# Substitutions in an antibody Fv against cysteine-rich DPF motif domain-containing protein 1

Target sequence, from Digenea: MSSNIGQELFHCGVCNFKIRYDYKGDSPPFFKKDVKLLEEAYCIRDPFADDNLGGIILGGDCNRCGRCVCVSQSCSSYYLKRYCRNCSKDINDDSAS

Starting Fv: VH: EVQLVESGGGLVQPGGSLRLSCAASGFDLSKEFIHWVRQAPGQGLEWVAYIFPIVDRGSYADSVKGRFTISADTSKNTAYLQMNSLRAEDTAVYYCARLFNPSLYDPDYDAEDYWGQGTLVTVSS VL: DIQMTQSPSSLSASVGDRVTITCRASQSIGSYLAWYQQKPGKAPKLLIYSASSLASGVPSRFSGSRSGTDFTLTISSLQPEDFATYYCQQYYRYAPPLTFGQGTKVEIK

Predicted complex (target, then binder):
Amino acid sequence: MSSNIGQELFHCGVCNFKIRYDYKGDSPPFFKKDVKLLEEAYCIRDPFADDNLGGIILGGDCNRCGRCVCVSQSCSSYYLKRYCRNCSKDINDDSAS
Amino acid sequence: EVQLVESGGGLVQPGGSLRLSCAASGFDLSKEFIHWVRQAPGQGLEWVAYIFPIVDRGSYADSVKGRFTISADTSKNTAYLQMNSLRAEDTAVYYCARLFNPSLYDPDYDAEDYWGQGTLVTVSS
Amino acid sequence: DIQMTQSPSSLSASVGDRVTITCRASQSIGSYLAWYQQKPGKAPKLLIYSASSLASGVPSRFSGSRSGTDFTLTISSLQPEDFATYYCQQYYRYAPPLTFGQGTKVEIK
């Protein structure tokens, strides 16, 4: 079970992008105070921003199939919730967006 | 075979503009932190900016904020540094680089940097 | 910004000498310290990362160590190809931006 804070590995299941992440959850401690994300995300501290308040969202778990996916448009889409590319096609086909 | 190739340097007058390119081959630039590092003649290394294209995130050294803009075109596997309002103190060789950082990268990454050969920017009247 | 203070600024040494270069960080950076070699007209080359780990393809005569905020690069037996300027560089994620030491030029006698 991954912790919400740590150097565990983020791994996109679509493009195989891998990077260590600092936090998984909806309240990353290194974004601006009082930031609450609309859904859980994998986040890193911006390692090069001069105030450490520019946290970066890497991706999240697909809201349909649970696959971990990065934010690249070729790997996932975000519309209120994140869906992998494959599940995003299904959601668009099944409903008016 | 990994390569980074800078281009776009040249002679420009103070107040002028240049756009530098950093073309990558042998790896996916969009999945990396790509840096610009400059070196004035006879001087040490100075970090300038980075871009992390997959999340469209970048940041700048204070000396260039508001004047320089970093970007990437992932379809061309290329990063760019747009330099405006150039000053004499911007005269330098500009390198693009992917710097190894084991706290960021997968443990299976080779422990090595990738650097281009540099492109010279001269800002002179 | 974290200041990286490198010493000496230059040194002269003979082939076969043991060479030591030091770098001090103005605050704690853990072991997030790299050493670079740069030859004239060339881009920097990574030698050491994480204070003491050799980068890929770097000869074992190079070594690095840390004591608190003091970092040392050692060349155990200087070779002719080691004439270069050496830079330390911190990459501690809580101390952006990246900063380099001012460099140490190693010249042959």

The target site combines strand residues, including Phe17, Ile19, Arg20, Arg45 and Ile56, with a loop running from Asp46 through Pro47 and Phe48 to Asp51. Binder residues are marked VH or VL and numbered sequentially along each chain. All structures and changes in binding come from computation, not experiment. Each trial modifies the reference, the best design so far.

## Trial 1: VH Arg57 to Tyr and VH Leu104 to Tyr

Problem: How does this variant compare with the starting design in predicted affinity?

Solution: The two tyrosines give a close predicted match. VH Tyr57 replaces a salt bridge to target Asp46 with a hydrogen bond and still rests on Ile56. VH Tyr104 trades target Arg20, Pro47 and Phe48 for Ile19. The exchanges may balance out, and neither substitution is kept.

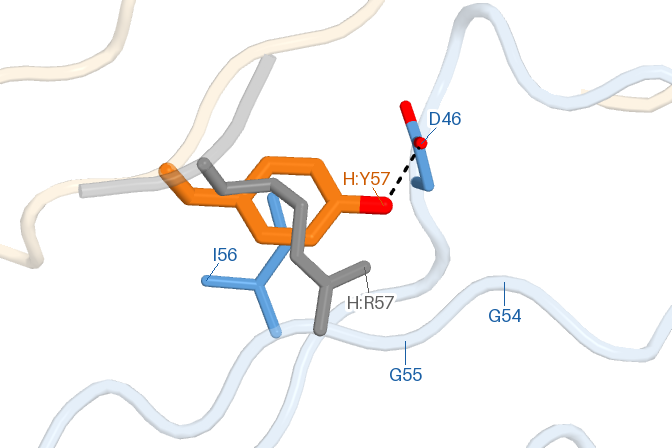
VH Arg57 to Tyr, with the old side chain gray, the new one orange, and target Asp46, Gly54, Gly55 and Ile56 blue. Dashes in these pictures mark polar contacts in a single prediction; a bond that most other predictions lack is treated as absent in the text.

## Trial 2: VH Pro102 to Asp

Problem: In which direction does this substitution shift predicted affinity?

Solution: Upward; VH Asp102 is expected to raise affinity. Like the proline, it hydrogen-bonds to target Arg20 through its backbone. VH Leu104 takes over from VH Phe52 against target Ile19, and VH Lys65 loses its salt bridge to Asp50. These contacts do not explain the gain. The variant becomes the reference.

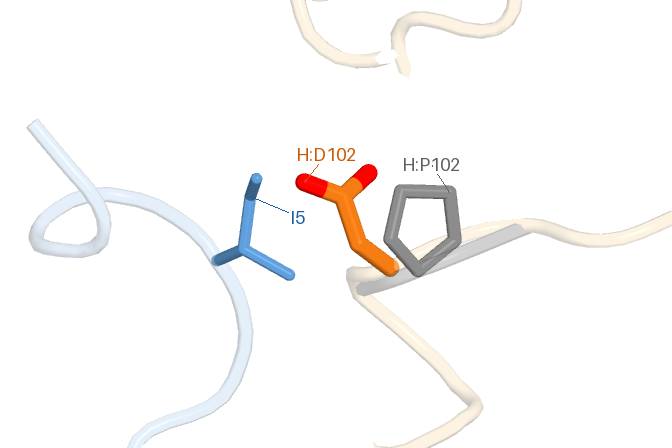
VH Pro102 to Asp, with target Ile5.

## Trial 3: VH Asp102 to Ile and VL Tyr94 to His

Problem: Does this variant gain or lose predicted affinity?

Solution: The pair loses affinity in the model. VH Ile102 drops the backbone bond to target Arg20, and VL His94 only grazes Arg45, against which the tyrosine lies. Either loss could be responsible, and the reference stands.

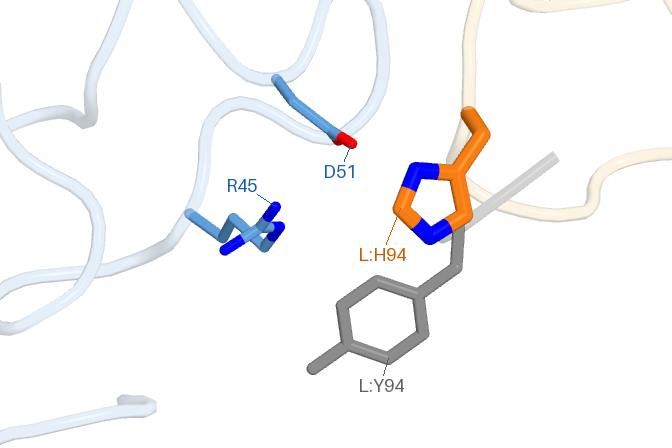
VL Tyr94 to His, with target Arg45 and Asp51.

## Trial 4: VL Tyr94 to Asp

Problem: Is this substitution predicted to make the binder stickier?

Solution: No, with VL Asp94 it is modelled as about equally sticky. A salt bridge to target Arg45 replaces the ring's packing, and VL Arg93 gains a hydrogen bond to that residue's backbone. Charge pairing apparently compensates for the missing ring. The reference keeps its tyrosine.

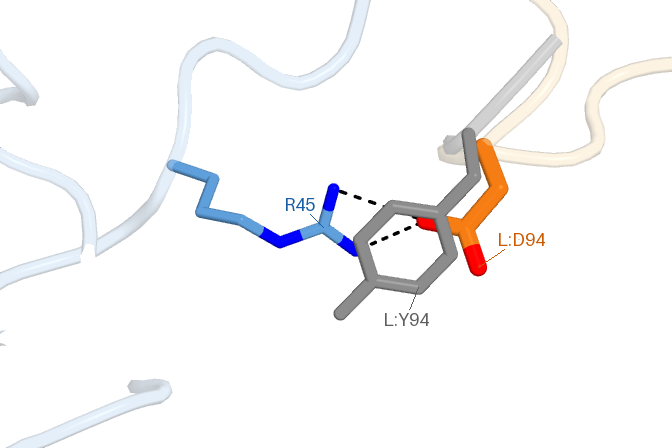
VL Tyr94 to Asp, with target Arg45.

## Trial 5: VH Tyr50 to Ser and VH Asn101 to Phe

Problem: Is this variant worth pursuing for binding?

Solution: No, it is predicted to bind worse. VH Tyr50 hydrogen-bonds to target Asp46 and presses against Phe48, whereas the short serine loses the bond and scarcely reaches Phe48. VH Phe101 finds no lasting partner, and the binder shifts. The lost tyrosine is a plausible cause, though this trial cannot separate the two. Both are discarded.

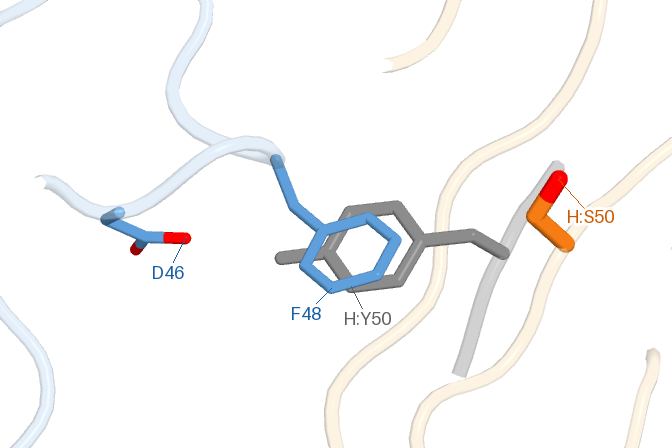
VH Tyr50 to Ser, with target Asp46 and Phe48.

## Trial 6: VH Phe33 to Ser and VH Leu104 to Ser

Problem: How does this variant compare with the reference in predicted affinity?

Solution: The double serine variant is predicted to fall short. Both original side chains cover target Ile19, Pro47 and Phe48. Neither serine holds a stable contact, and the binder moves. Small polar groups probably cannot cover this hydrophobic patch, and neither is kept.

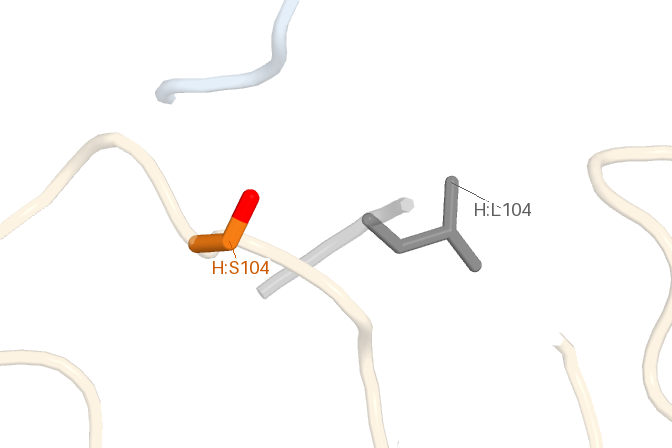
VH Leu104 to Ser, with the old binder laid onto the new pose and no target residue near enough to draw.

## Trial 7: VH Lys31 to Val and VH Ser59 to Phe

Problem: Which way does this pair move predicted affinity?

Solution: Neither way; computed affinity is about unchanged. VH Val31 touches target Cys15 and Phe17 as the lysine does. VH Phe59 reaches Pro47 and Phe48, but the binder repositions and VH Phe33 loses those same residues. One ring seems to stand in for another, and the reference stays.

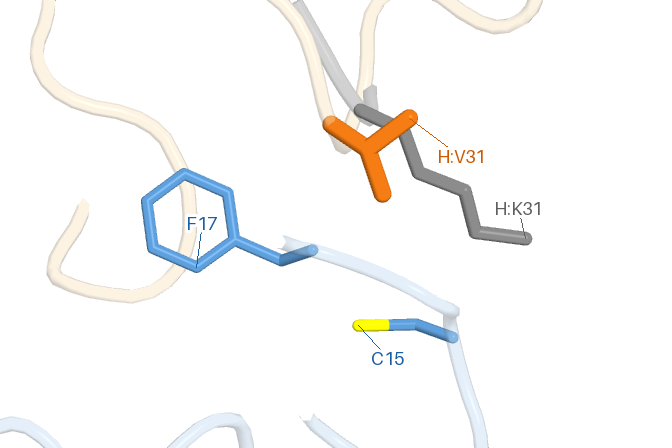
VH Lys31 to Val, with target Cys15 and Phe17 and the old binder laid onto the new pose.

## Trial 8: VH Lys31 to Glu and VH His35 to Tyr

Problem: Does this variant gain or lose predicted affinity?

Solution: The pair causes a large predicted loss. VH Glu31 keeps target Phe17 but lets go of Cys15. VH Tyr35 still meets Phe48, yet VH Leu104 comes away from Pro47 and Phe48. The larger ring may disturb neighbouring packing, and the charge reversal may also contribute. Neither is carried forward.

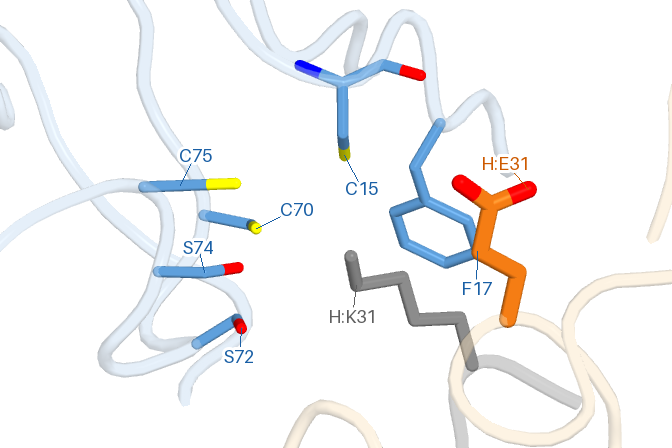
VH Lys31 to Glu, with target residues including Cys15, Phe17, Cys70 and Ser72.

## Trial 9: VH Leu104 to Tyr

Problem: Is this substitution alone expected to make the binder stickier?

Solution: No, VH Tyr104 leaves it about equally sticky in the model. It retains target Ile19 and the backbone bond to Arg20 but gives up Pro47 and Phe48. As the binder resettles, VH Phe52 picks up Ile19 and Phe48, perhaps making up the difference. Leucine stays.

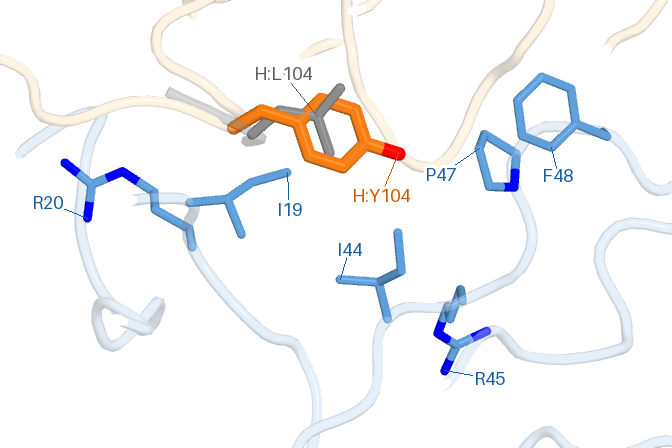
VH Leu104 to Tyr, with target residues including Ile19, Arg20, Pro47 and Phe48.

## Trial 10: VH His35 to Tyr

Problem: Is this single substitution worth pursuing for binding?

Solution: No, the VH Tyr35 variant is predicted to bind worse. The histidine's contact with target Phe48 disappears, and VH Phe33 and VH Leu104 lose Ile19 and Pro47 respectively. Tyrosine may be too bulky here, and it is not kept. The steeper drop in trial 8 suggests that VH Glu31 adds a cost in that pairing.

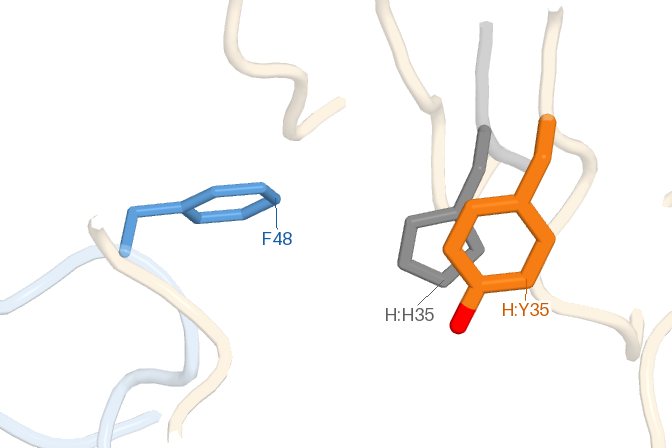
VH His35 to Tyr, with target Phe48.

## Trial 11: VH Tyr50 to Leu

Problem: How does this variant's predicted affinity compare with that of the reference?

Solution: VH Leu50 is expected to fall short. It preserves contact with target Phe48, but its side chain cannot hydrogen-bond to Asp46, and the binder shifts. Together with the serine variant, this suggests that the position needs both a ring's reach and a polar tip. Tyrosine stays.

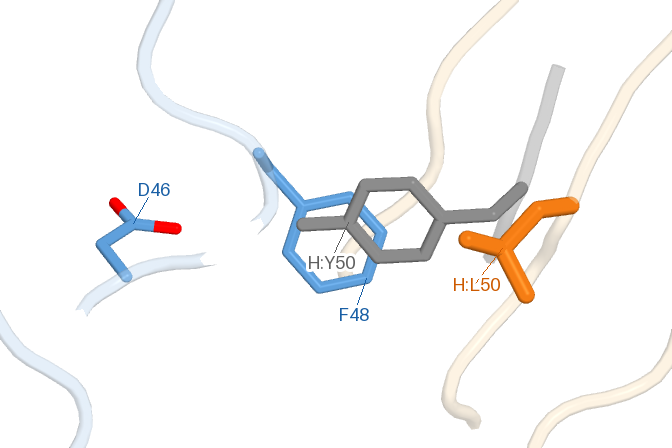
VH Tyr50 to Leu, with target Asp46 and Phe48.

## Trial 12: VL Arg93 to Asn

Problem: In which direction does this substitution shift predicted affinity?

Solution: Downward; VL Asn93 is predicted to lower affinity. Arginine forms a salt bridge with target Asp22, while the shorter, neutral asparagine merely brushes Pro47. Losing the charge pair likely accounts for the drop, and the reference keeps arginine.

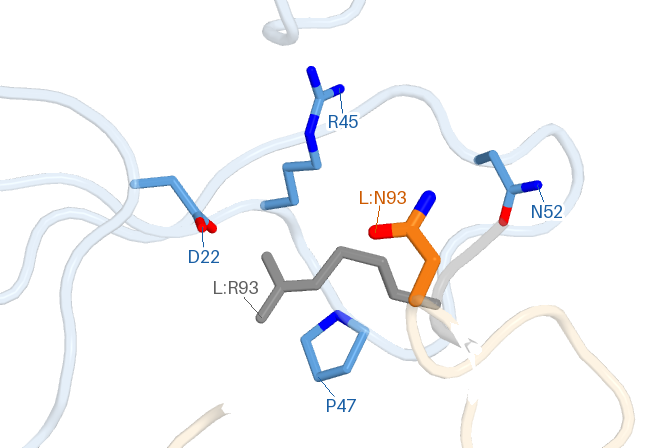
VL Arg93 to Asn, with target Asp22, Arg45, Pro47 and Asn52.

## Trial 13: VH Phe33 to Ile and VL Tyr94 to Trp

Problem: Does this variant gain or lose predicted affinity?

Solution: Neither; the pair roughly conserves modelled affinity. VH Ile33 loses target Ile19, Pro47 and Phe48. With the binder repositioned, VL Trp94 lies against Ile44 and Ile56 and hydrogen-bonds to the Arg45 backbone. Its broad ring may offset the loss, but neither substitution is adopted.

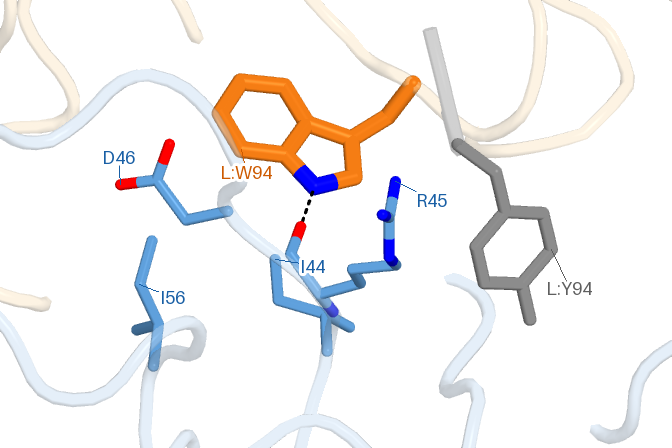
VL Tyr94 to Trp, with target Ile44, Arg45, Asp46 and Ile56 and the old binder laid onto the new pose.

## Trial 14: VL Pro96 to Tyr

Problem: Is this substitution predicted to make the binder stickier?

Solution: No, the VL Tyr96 variant is computed to be about as sticky. It keeps target Phe48 and Ala49 and extends to Asp50, which regains its salt bridge with VH Lys65. The added contacts bring no evident benefit, so proline remains.

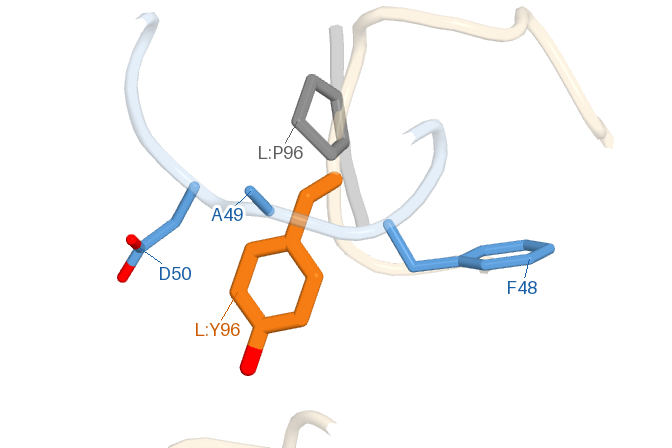
VL Pro96 to Tyr, with target Phe48, Ala49 and Asp50.

## Trial 15: VH Phe52 to Leu and VH Arg57 to Tyr

Problem: Is this variant worth pursuing for binding?

Solution: Yes, it is predicted to bind better and becomes the reference. VH Leu52 keeps target Phe17 but releases Ile56 and Leu58. VH Tyr57 stays on Ile56, losing Leu53 and the hydrogen bonds to the Gly54 and Gly55 backbones. VH Lys31 gains a bond to the Cys15 backbone, but that also appears in variants that do not improve. The contacts thus leave the gain unexplained, and neither substitution earns credit alone.

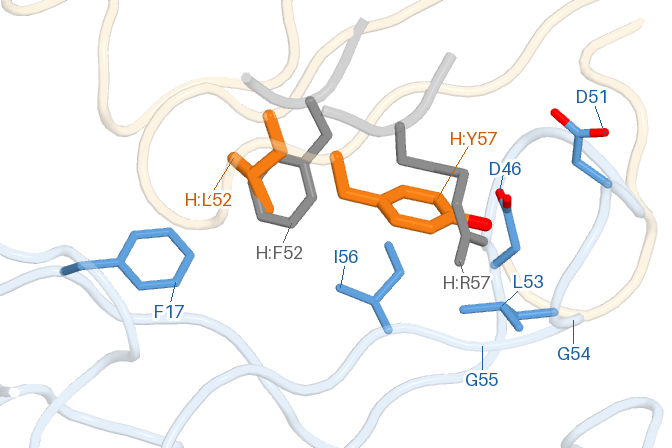
VH Phe52 to Leu and VH Arg57 to Tyr, with target residues including Phe17, Leu53, Gly54, Gly55 and Ile56.

## What the predictions favor

The best design carries VH Phe52 to Leu, VH Arg57 to Tyr and VH Pro102 to Asp. Its interface is confidently modelled, and it is predicted to bind far better than the start.

Final Fv: VH: EVQLVESGGGLVQPGGSLRLSCAASGFDLSKEFIHWVRQAPGQGLEWVAYILPIVDYGSYADSVKGRFTISADTSKNTAYLQMNSLRAEDTAVYYCARLFNDSLYDPDYDAEDYWGQGTLVTVSS VL: DIQMTQSPSSLSASVGDRVTITCRASQSIGSYLAWYQQKPGKAPKLLIYSASSLASGVPSRFSGSRSGTDFTLTISSLQPEDFATYYCQQYYRYAPPLTFGQGTKVEIK

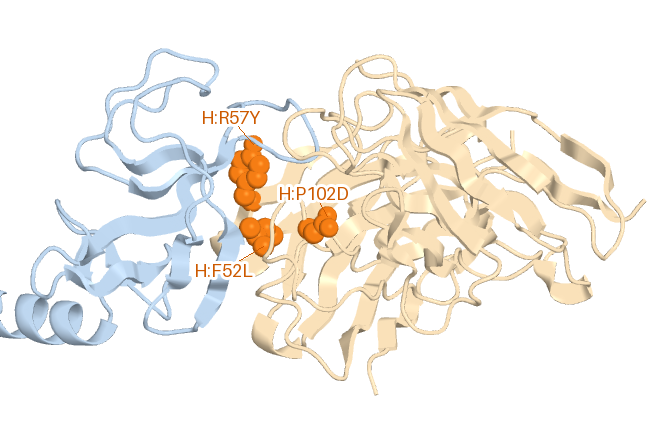
The final complex, with the target pale blue, the binder pale orange and side chains that differ from the start as orange spheres.

The predictions favor hydrophobic cover for target Ile19, Pro47 and Phe48 from VH Phe33 and VH Leu104, with VH His35 also against Phe48. Around this patch they favor VH Tyr50, whose hydroxyl can reach target Asp46, and positively charged VL Arg93 opposite Asp22. They also prefer VH Asp102, and VH Leu52 paired with VH Tyr57 over target Phe17 and Ile56. VL positions 94 and 96 tolerate some variation, as does VH 104.

The substitutions to avoid are those that put a bulky tyrosine at VH 35, especially with glutamate at VH 31, remove the tyrosine at VH 50, neutralize VL 93, or shrink VH 33 and VH 104 together to small polar residues.